# A minibinder against RNA polymerase II subunit RPB7

The starting design was an 80-residue helical minibinder that lay against the strands and loops of DNA-directed RNA polymerase II subunit RPB7 from Chlorarachniophyceae. Nothing here was measured: the structures were computed, and every outcome was inferred from them.

Target sequence: MFFLLDRQDKVELPPSCFGKGIEKKISDKLKEKVEGKCTGRYGYTILVARIQKTKKGRLDVVTGNAHFMVNYQAIVFKPYKNEVLPTEVSNVTDQGFWANAGPLEIFISCQHIPSDFVFNATDKEFISKDEAKLIKRGSRCRVKILGMTVDTDKIITVGTMKGSYLGTDQ

Starting design: HFELDLADLGKRMKKIFKGYSTTIKQVAKIFEKASENTDESLKKAKELIKKYKKKSDSIQAEFLGLIIEVIEQQLKENKQ

Computed backbone of the complex, before any changes:
């Protein structure tokens, strides 16, 4: 689920950043570039943990900017298929609901909600027919990962609450 | 030479797990208040994380284990 990876990326700095404290500027720019981004290979980069070394900067004579190749360690998050995660519901629609497991957003479509739940548009919730169980913003739900789709800036993860030991107790 | 900033780490850990985990949030709050990034501070942070890791669920424990590894590598580099 979480992995510590050695990575290398390029950081570009304008001339205004040159001089004392350039290491902080490199660090901040790297974090801005890679944190919160995802790739299909490495999953969601959640944290730049350590910066190890940089190579000497190369000056781009057209822009005046410097380019640094930065070696660093990152913690990435890549959920496995069939992994069961505790989640908190963040948004509910008639198509299903979104739930969070740390930095990961998971979509549970109505096809993956047990058929004894009915959507209530007035309260923006799913409620079981016996009214014993409720899925609304803030509800806790155990969800199984079905798959992942990489979008522009984000991993789109799909899950189910259908199955033994899944769903909400409330 | 780049150094590990405990306060920055705590701030970012809190953001990662906001609204979800009390154990990681507690560790993050302590790190945010760290005033120094000395080897002694890093060793104390490692021991604190070990305590919280023991009472964490598997997801939180996995993440905290990686933070311990990061601290250990920084301490090893500082001895060079």
């Amino acid at each position: 689920m979480f992995f510590l990876l050695d990575r290398q990326d390029k950081v570009e700095l304008p001339p205004s950043c040159f001089g004392k404290g350039i290491e902080k500027k490199i660090s901040d720019k790297l974090k801005e570039k890679v944190e919160g981004k995802c790739t299909g290979r490495y999953g969601y980069t959640i944290l730049v943990a350590r910066i190890q070394k940089t190579k000497k900067g190369r000056l781009d004579v057209v822009t005046g900017n410097a380019h640094f190749m930065v070696n660093y360690q990152a913690i990435v998050f890549k959920p496995y298929k069939n992994e069961v995660l505790p989640t908190e519901v963040s948004n509910v629609t008639d198509q299903g609901f979104w739930a969070n497991a740390g930095p990961l957003e998971i979509f549970i479509s109505c096809q993956h909600i047990p058929s004894d739940f009915v959507f209530n548009a007035t309260d923006k919730e799913f409620i079981s027919k016996d009214e014993a169980k409720l899925i609304k913003r803030g509800s806790r739900c155990r969800v199984k990962i079905l798959g992942m789709t990489v979008d522009t800036d984000k991993i789109i993860t799909v899950g189910t609450m259908k199955g033994s030991y899944l769903g909400t107790d409330q | 030479h780049f150094e590990l900033d405990l306060a920055d780490l705590g701030k970012r850990m809190k953001k990662i797990f906001k609204g979800y985990s009390t154990t990681i949030k507690q560790v993050a709050k302590i790190f945010e208040k760290a005033s120094e990034n000395t080897d002694e501070s890093l060793k104390k942070a490692k021991e604190l994380i070990k305590k919280y890791k023991k009472k964490s669920d598997s997801i939180q424990a996995e993440f905290l284990g990686l933070i311990i590894e990061v601290i250990e590598q920084q301490l090893k580099e500082n001895k060079q």

On binder helix 4, Ile59, Glu62, Phe63, Leu66 and Val70 ran along a mostly hydrophobic surface that included target Phe2, Leu4 and Ile75. On helix 1, Leu9, Arg12 and Ile16 gathered around target Leu47, and the following loop placed Phe17 and Tyr20 against target Gly102. Salt bridges joined binder Asp8, Arg12 and Glu77 to target Lys31, Glu35 and Arg50, respectively. This was the first working design, the reference for each round until a variant improved on it.

## Helix 4 along the target's strands

Round 1 tried V70Q, and the modelled interaction got much weaker. Binder Val70 had rested on target Leu4, Ala49 and Arg50, whereas the variant had no reliable placement. A longer, polar side chain may suit this patch less well than compact valine.

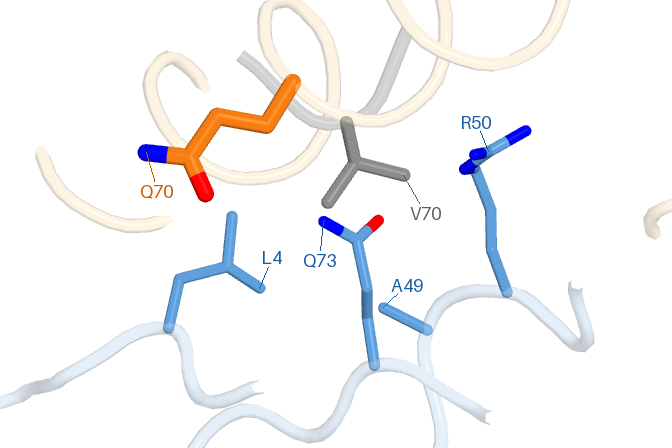
V70Q laid onto the earlier pose, with the old side chain gray, the new one orange and target Leu4, Ala49, Arg50 and Gln73 blue. Here and below, any dashes link polar atoms that lie close in one sampled model; the text counts only contacts that most of the models share.

L66H, in round 2, brought a large predicted loss. Binder Leu66 had covered target Phe2, Phe3, Leu4 and Ile75. The binder now sat differently, with histidine reaching only target Met1 and Phe2, suggesting that a polar ring was a poor substitute in this greasy site.

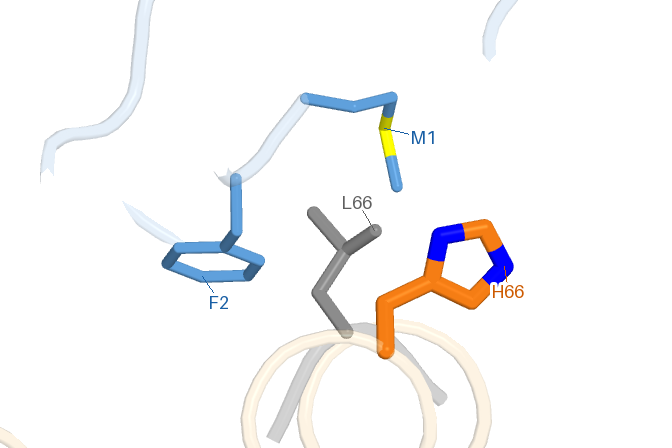
L66H with target Met1 and Phe2, the old binder laid onto the new pose.

Round 3 combined I59Q with V70Q and was predicted to bind more weakly. Binder Gln59 kept target Phe2 but gave up Met1, Leu85 and Pro86, probably costing hydrophobic burial. Gln70 retained valine's partners, though binder Leu66 lost target Leu4. The contacts did not explain why the pair fared less badly than V70Q alone.

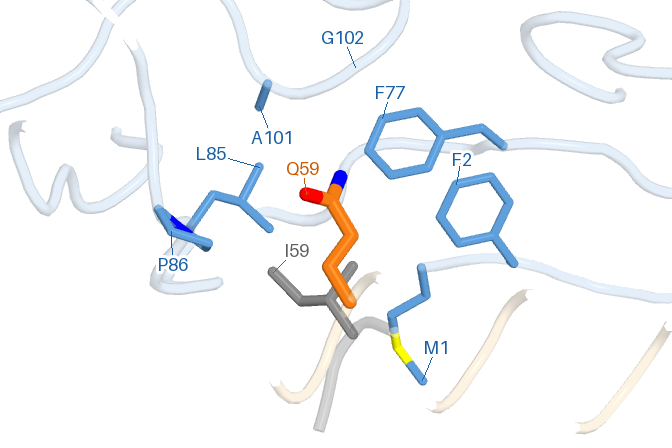
I59Q among target Met1, Phe2, Phe77, Leu85 and Pro86.

## Helix 1, its loop and the far end of helix 4

For D8P, R12L and Q73E in round 4, the predicted effect was strongly negative. The pose changed, and the salt bridges to target Lys31 and Glu35 disappeared. Binder Leu12 lay on target Gly36 and Ile46, Pro8 only grazed Glu35, and Glu73 lost the hydrogen bond to target Gln73. Proline may also have strained the helix, but no replacement was tested alone.

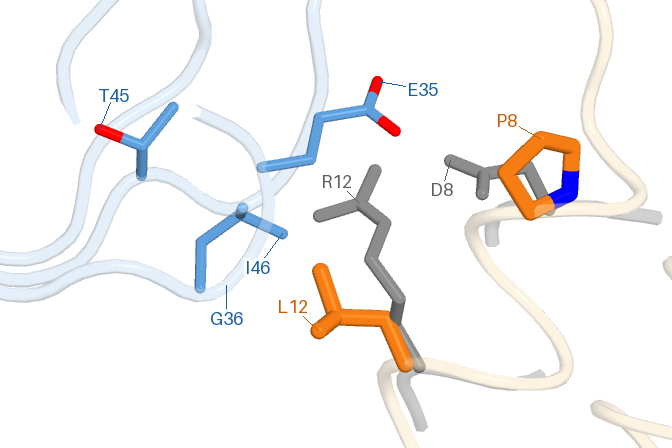
R12L and D8P near target Glu35, Gly36, Thr45 and Ile46, the old binder laid onto the new pose.

Round 5, with L9S, F17N and Q73A, was predicted to bind far more weakly. Binder Leu9 had touched target Leu47, Phe17 had met Phe2 and Gly102, and Gln73 had hydrogen-bonded to target Gln73. No convincing pose remained, plausibly because so much hydrophobic surface went at once.

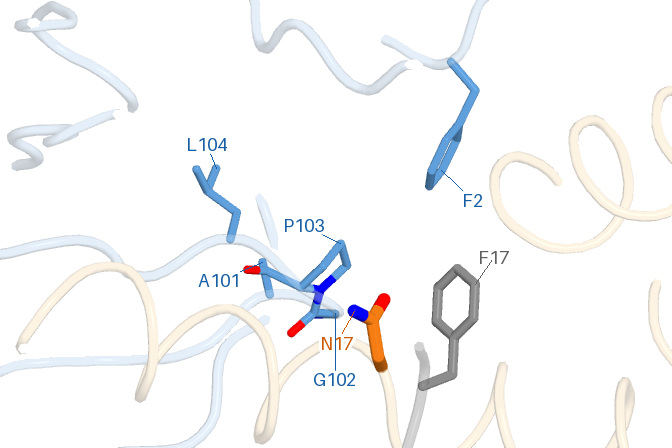
F17N laid onto the earlier pose, near target Phe2, Gly102 and Pro103.

D8L and Q74H gave a predicted loss in round 6. Binder Gln74 had only brushed target Arg50, while His74 lay against Leu4 and Ala49 and hydrogen-bonded to the latter's backbone. However, binder Leu8 could not bridge to target Lys31, and the pose shifted, pulling binder Ile59 off target Met1 and Phe2. The new contacts apparently did not compensate.

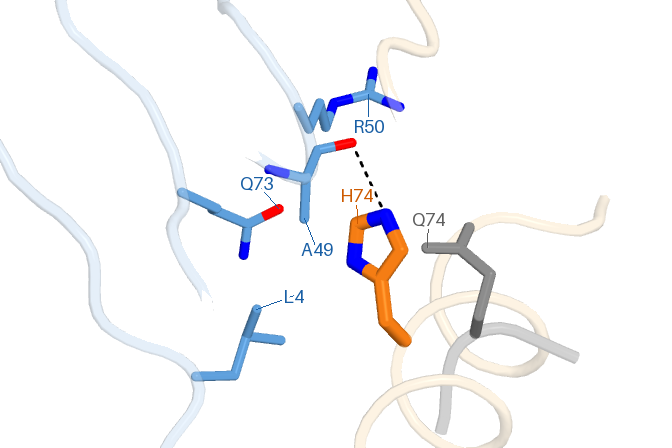
Q74H with target Leu4, Ala49, Arg50 and Gln73, the old binder laid onto the new pose.

## Around target Phe2

In round 7, F63Y weakened the modelled interaction. Binder Phe63 had nestled among target Phe2, Ile46, Leu47 and Ile75. In a different pose, tyrosine kept Phe2 but moved to Phe77, Pro86, Ala101 and Gly102, hydrogen-bonding to the Pro86 backbone. The original hydrophobic pocket probably had no place for its hydroxyl.

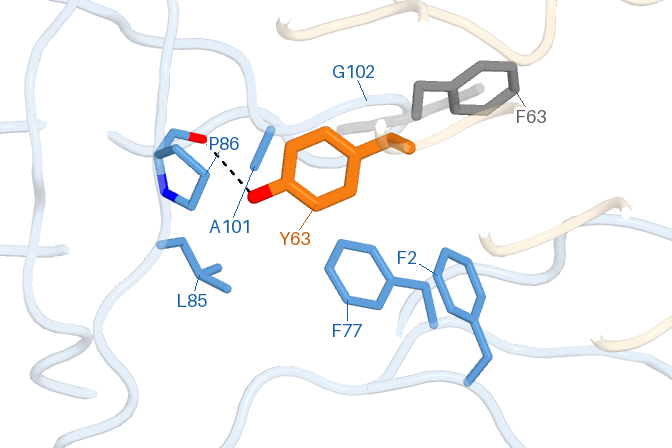
F63Y with target Phe2, Phe77, Pro86 and Gly102, the old binder laid onto the new pose.

Round 8 brought together R12Q, E62D and F63W, for a large predicted loss. The variant could not be placed with confidence. Tryptophan may have crowded the pocket of binder Phe63, but the design also gave up Arg12's salt bridge and shortened Glu62, which had hydrogen-bonded to the backbone of target Met1 and Phe2. The cause could not be isolated.

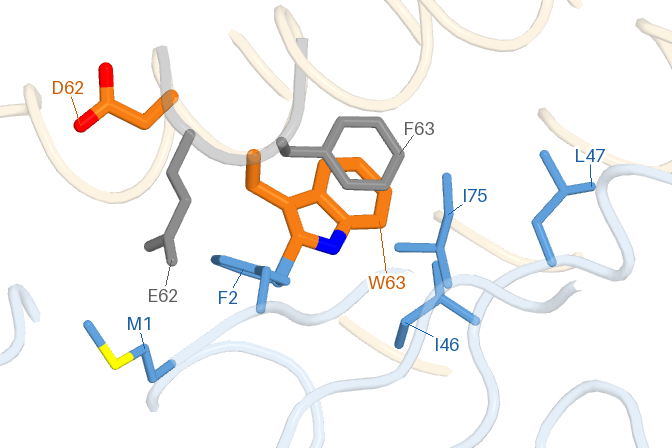
F63W and E62D near target Met1, Phe2, Ile46, Leu47 and Ile75.

With D8E and L66H in round 9, the binder was predicted to bind much more weakly. No dependable pose emerged. Glutamate preserved the charge with which binder Asp8 had met target Lys31, so the likelier cause was histidine displacing Leu66, already costly on its own.

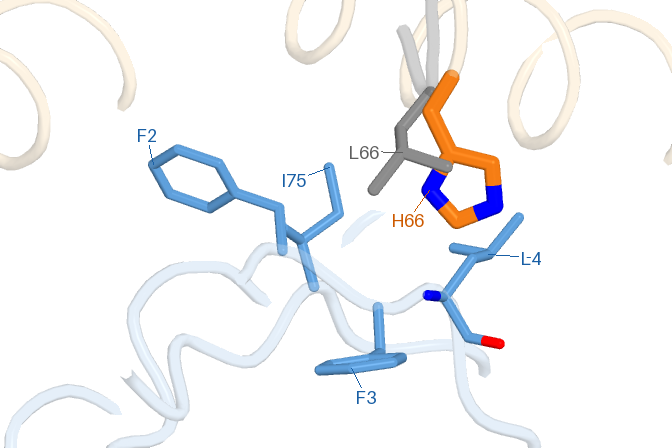
L66H laid onto the earlier pose, beside target Phe2, Phe3, Leu4 and Ile75.

Round 10 tested E62R, and the predicted effect was positive. Binder Arg62 still lay against target Phe2 and hydrogen-bonded to its backbone, although contact with Met1 faded. Elsewhere, binder Tyr20 gained target Arg140. Shedding the negative charge may have helped, but the local contacts offered no clear explanation. This variant became the working design.

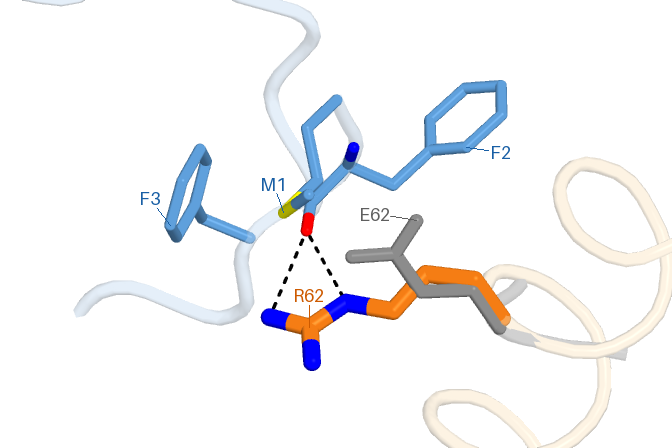
E62R beside target Met1, Phe2 and Phe3.

E3N, I16M and I59F, in round 11, strengthened the modelled interaction. Binder Phe59 kept isoleucine's contacts with target Phe2 and Pro86 and added Phe77 and Leu85, as a broad ring might in a roomy hydrophobic site. Binder Met16 stayed on target Ile46 and traded Leu47 for Pro103. Position 3 had no lasting contact before or after. Better packing was a plausible cause, though no replacement could be credited alone, and all three were carried forward.

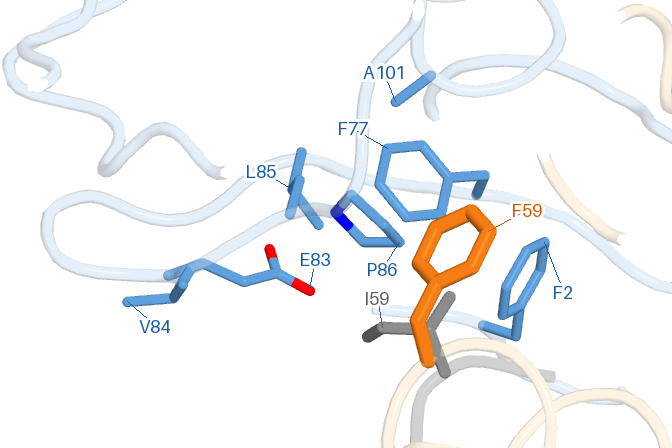
I59F among target Phe2, Phe77, Leu85 and Pro86.

Round 12 introduced H1A, R62F and E77K, leaving predicted binding about the same. Binder Phe62 lay on target Met1 and Phe2 without arginine's hydrogen bond, and Lys77 lost the salt bridge to target Arg50. Meanwhile, the backbone of binder Ala1 hydrogen-bonded to target Glu23, and binder Gln73 gained Arg50. These changes may have cancelled or mattered little. The working design was unchanged.

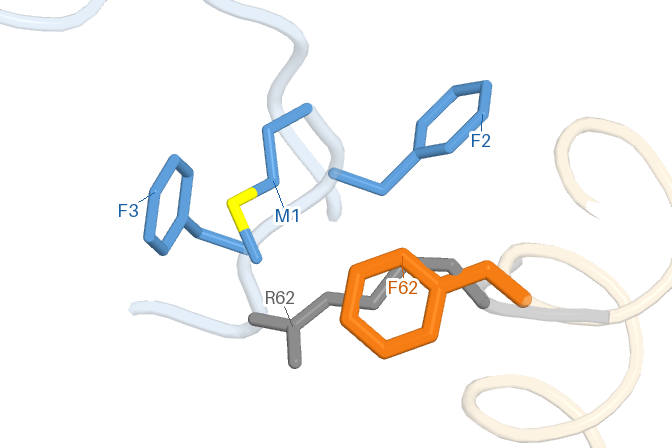
R62F beside target Met1, Phe2 and Phe3.

## Helix 1 and its flanking loops

The round 13 variant, L9M with R12Q, was predicted to bind more tightly. Binder Met9 stayed on target Leu47. Gln12 gave up arginine's salt bridge to target Glu35 but escaped the like charge of Lys31, lay against Glu35 and Leu47, and moved its hydrogen bond from the backbone of Val48 to that of Ile46. The binder's N-terminal loop also gained target Arg50, Gln52 and Lys53. Relief of repulsion may have contributed, and R12Q alone now seemed an unlikely cause of round 8's loss. Both replacements entered the working design.

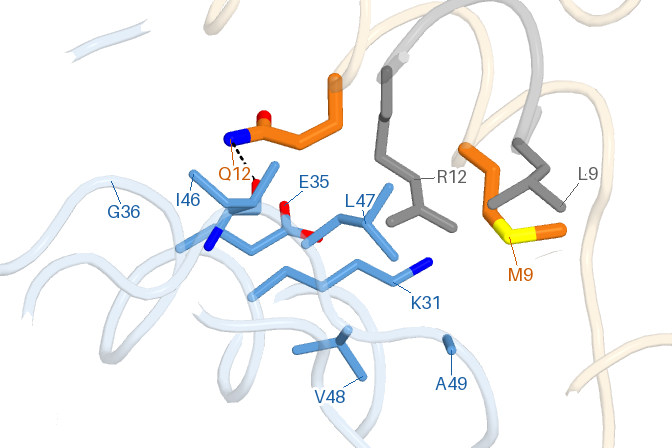
R12Q and L9M near target Lys31, Glu35, Ile46, Leu47 and Val48.

Round 14 made the replacement M16L, a predicted loss. Binder Met16 had spanned target Gly36, Ile46 and Pro103, but leucine held only Ile46, and binder Phe59 lost target Gly102. Methionine's longer, unbranched chain probably fitted this surface better.

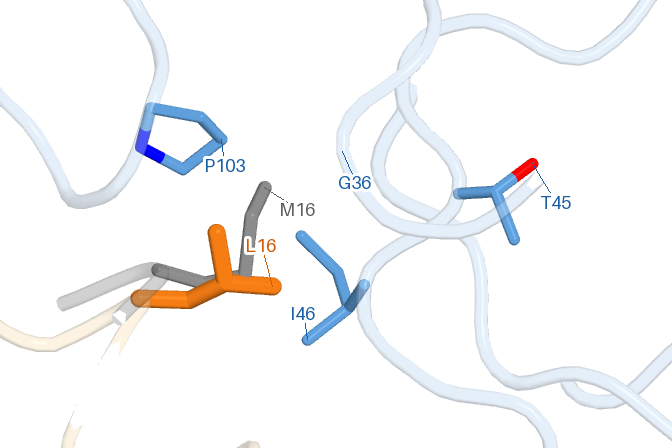
M16L with target Gly36, Thr45, Ile46 and Pro103.

After N3K, F17L and Q74E in round 15, the modelled interaction was far weaker. In the working design, binder Asn3 had paired backbones with target Ile51, Phe17 had touched Phe2, Ile46 and Gly102, and Gln74 had hydrogen-bonded to Arg50. The variant had no trustworthy pose. Losing the ring at position 17, as in round 5, was one possible cause, but it was never tested separately.

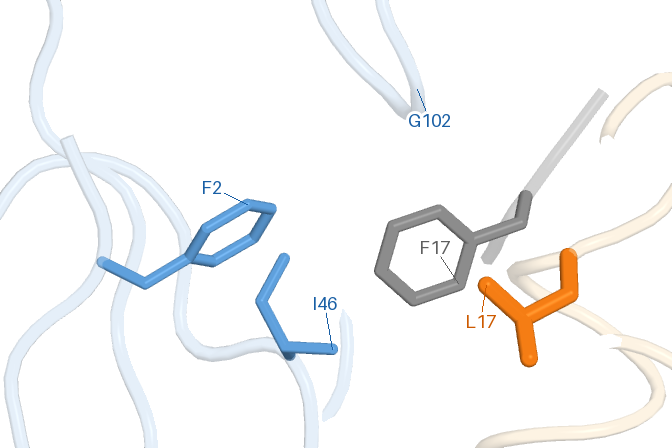
F17L laid onto the earlier pose, near target Phe2, Ile46 and Gly102.

M9F and K18L produced a large predicted loss in round 16. Binder Phe9 only skimmed target Leu47, where methionine had sat snugly, and position 18 exchanged a faint contact with target Gly102 for one with Glu88. The pose shifted, breaking binder Asp8's salt bridge to target Lys24 and Gln12's hydrogen bond to Ile46. The rigid ring may have unseated helix 1, although K18L could have contributed.

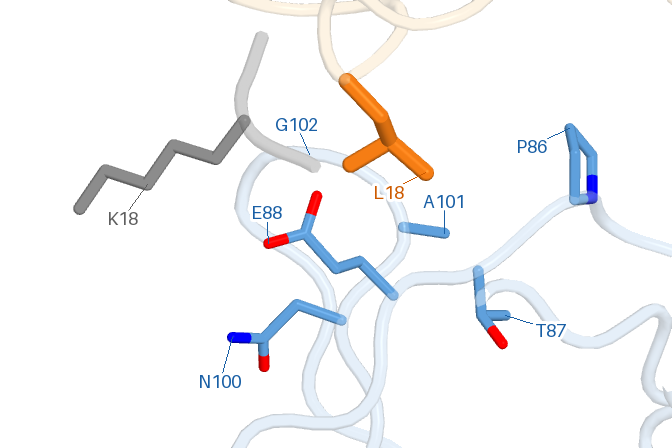
K18L near target Pro86, Glu88, Asn100 and Gly102.

## The interface as a whole

The best design came from round 13 and carried E3N, L9M, R12Q, I16M, I59F and E62R. Its interface was confidently modelled, and it was predicted to bind far more tightly than the starting design.

Final design: HFNLDLADMGKQMKKMFKGYSTTIKQVAKIFEKASENTDESLKKAKELIKKYKKKSDSFQARFLGLIIEVIEQQLKENKQ

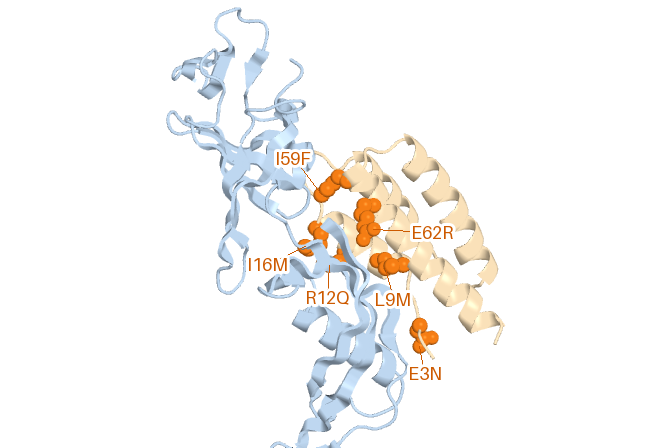
The final complex, with the target pale blue, the binder pale orange and the side chains that differ from the start as orange spheres.

The predictions favored a hydrophobic face on binder helix 4: Phe63 and Leu66 over target Phe2 and Ile75, compact Val70 by Leu4 and Ala49, and a broad Phe59 reaching Phe77, Leu85 and Pro86. Binder position 62 did better as arginine than glutamate, though phenylalanine appeared tolerable alongside other replacements.

Around target Ile46 and Leu47, they favored flexible methionines at binder positions 9 and 16, neutral Gln12 and aromatic Phe17, with only Met16 supported by a single-replacement comparison. Binder Asp8 faced target Lys24 and Lys31 and appeared worth keeping, while the Glu77 salt bridge seemed dispensable.

The clearest things to avoid, by these predictions, were polar groups at binder positions 63, 66 and 70, and leucine at 16. Extra bulk at 9 or 63, glutamine at 59 and removal of the ring at 17 also accompanied predicted losses, but only in combination with other replacements.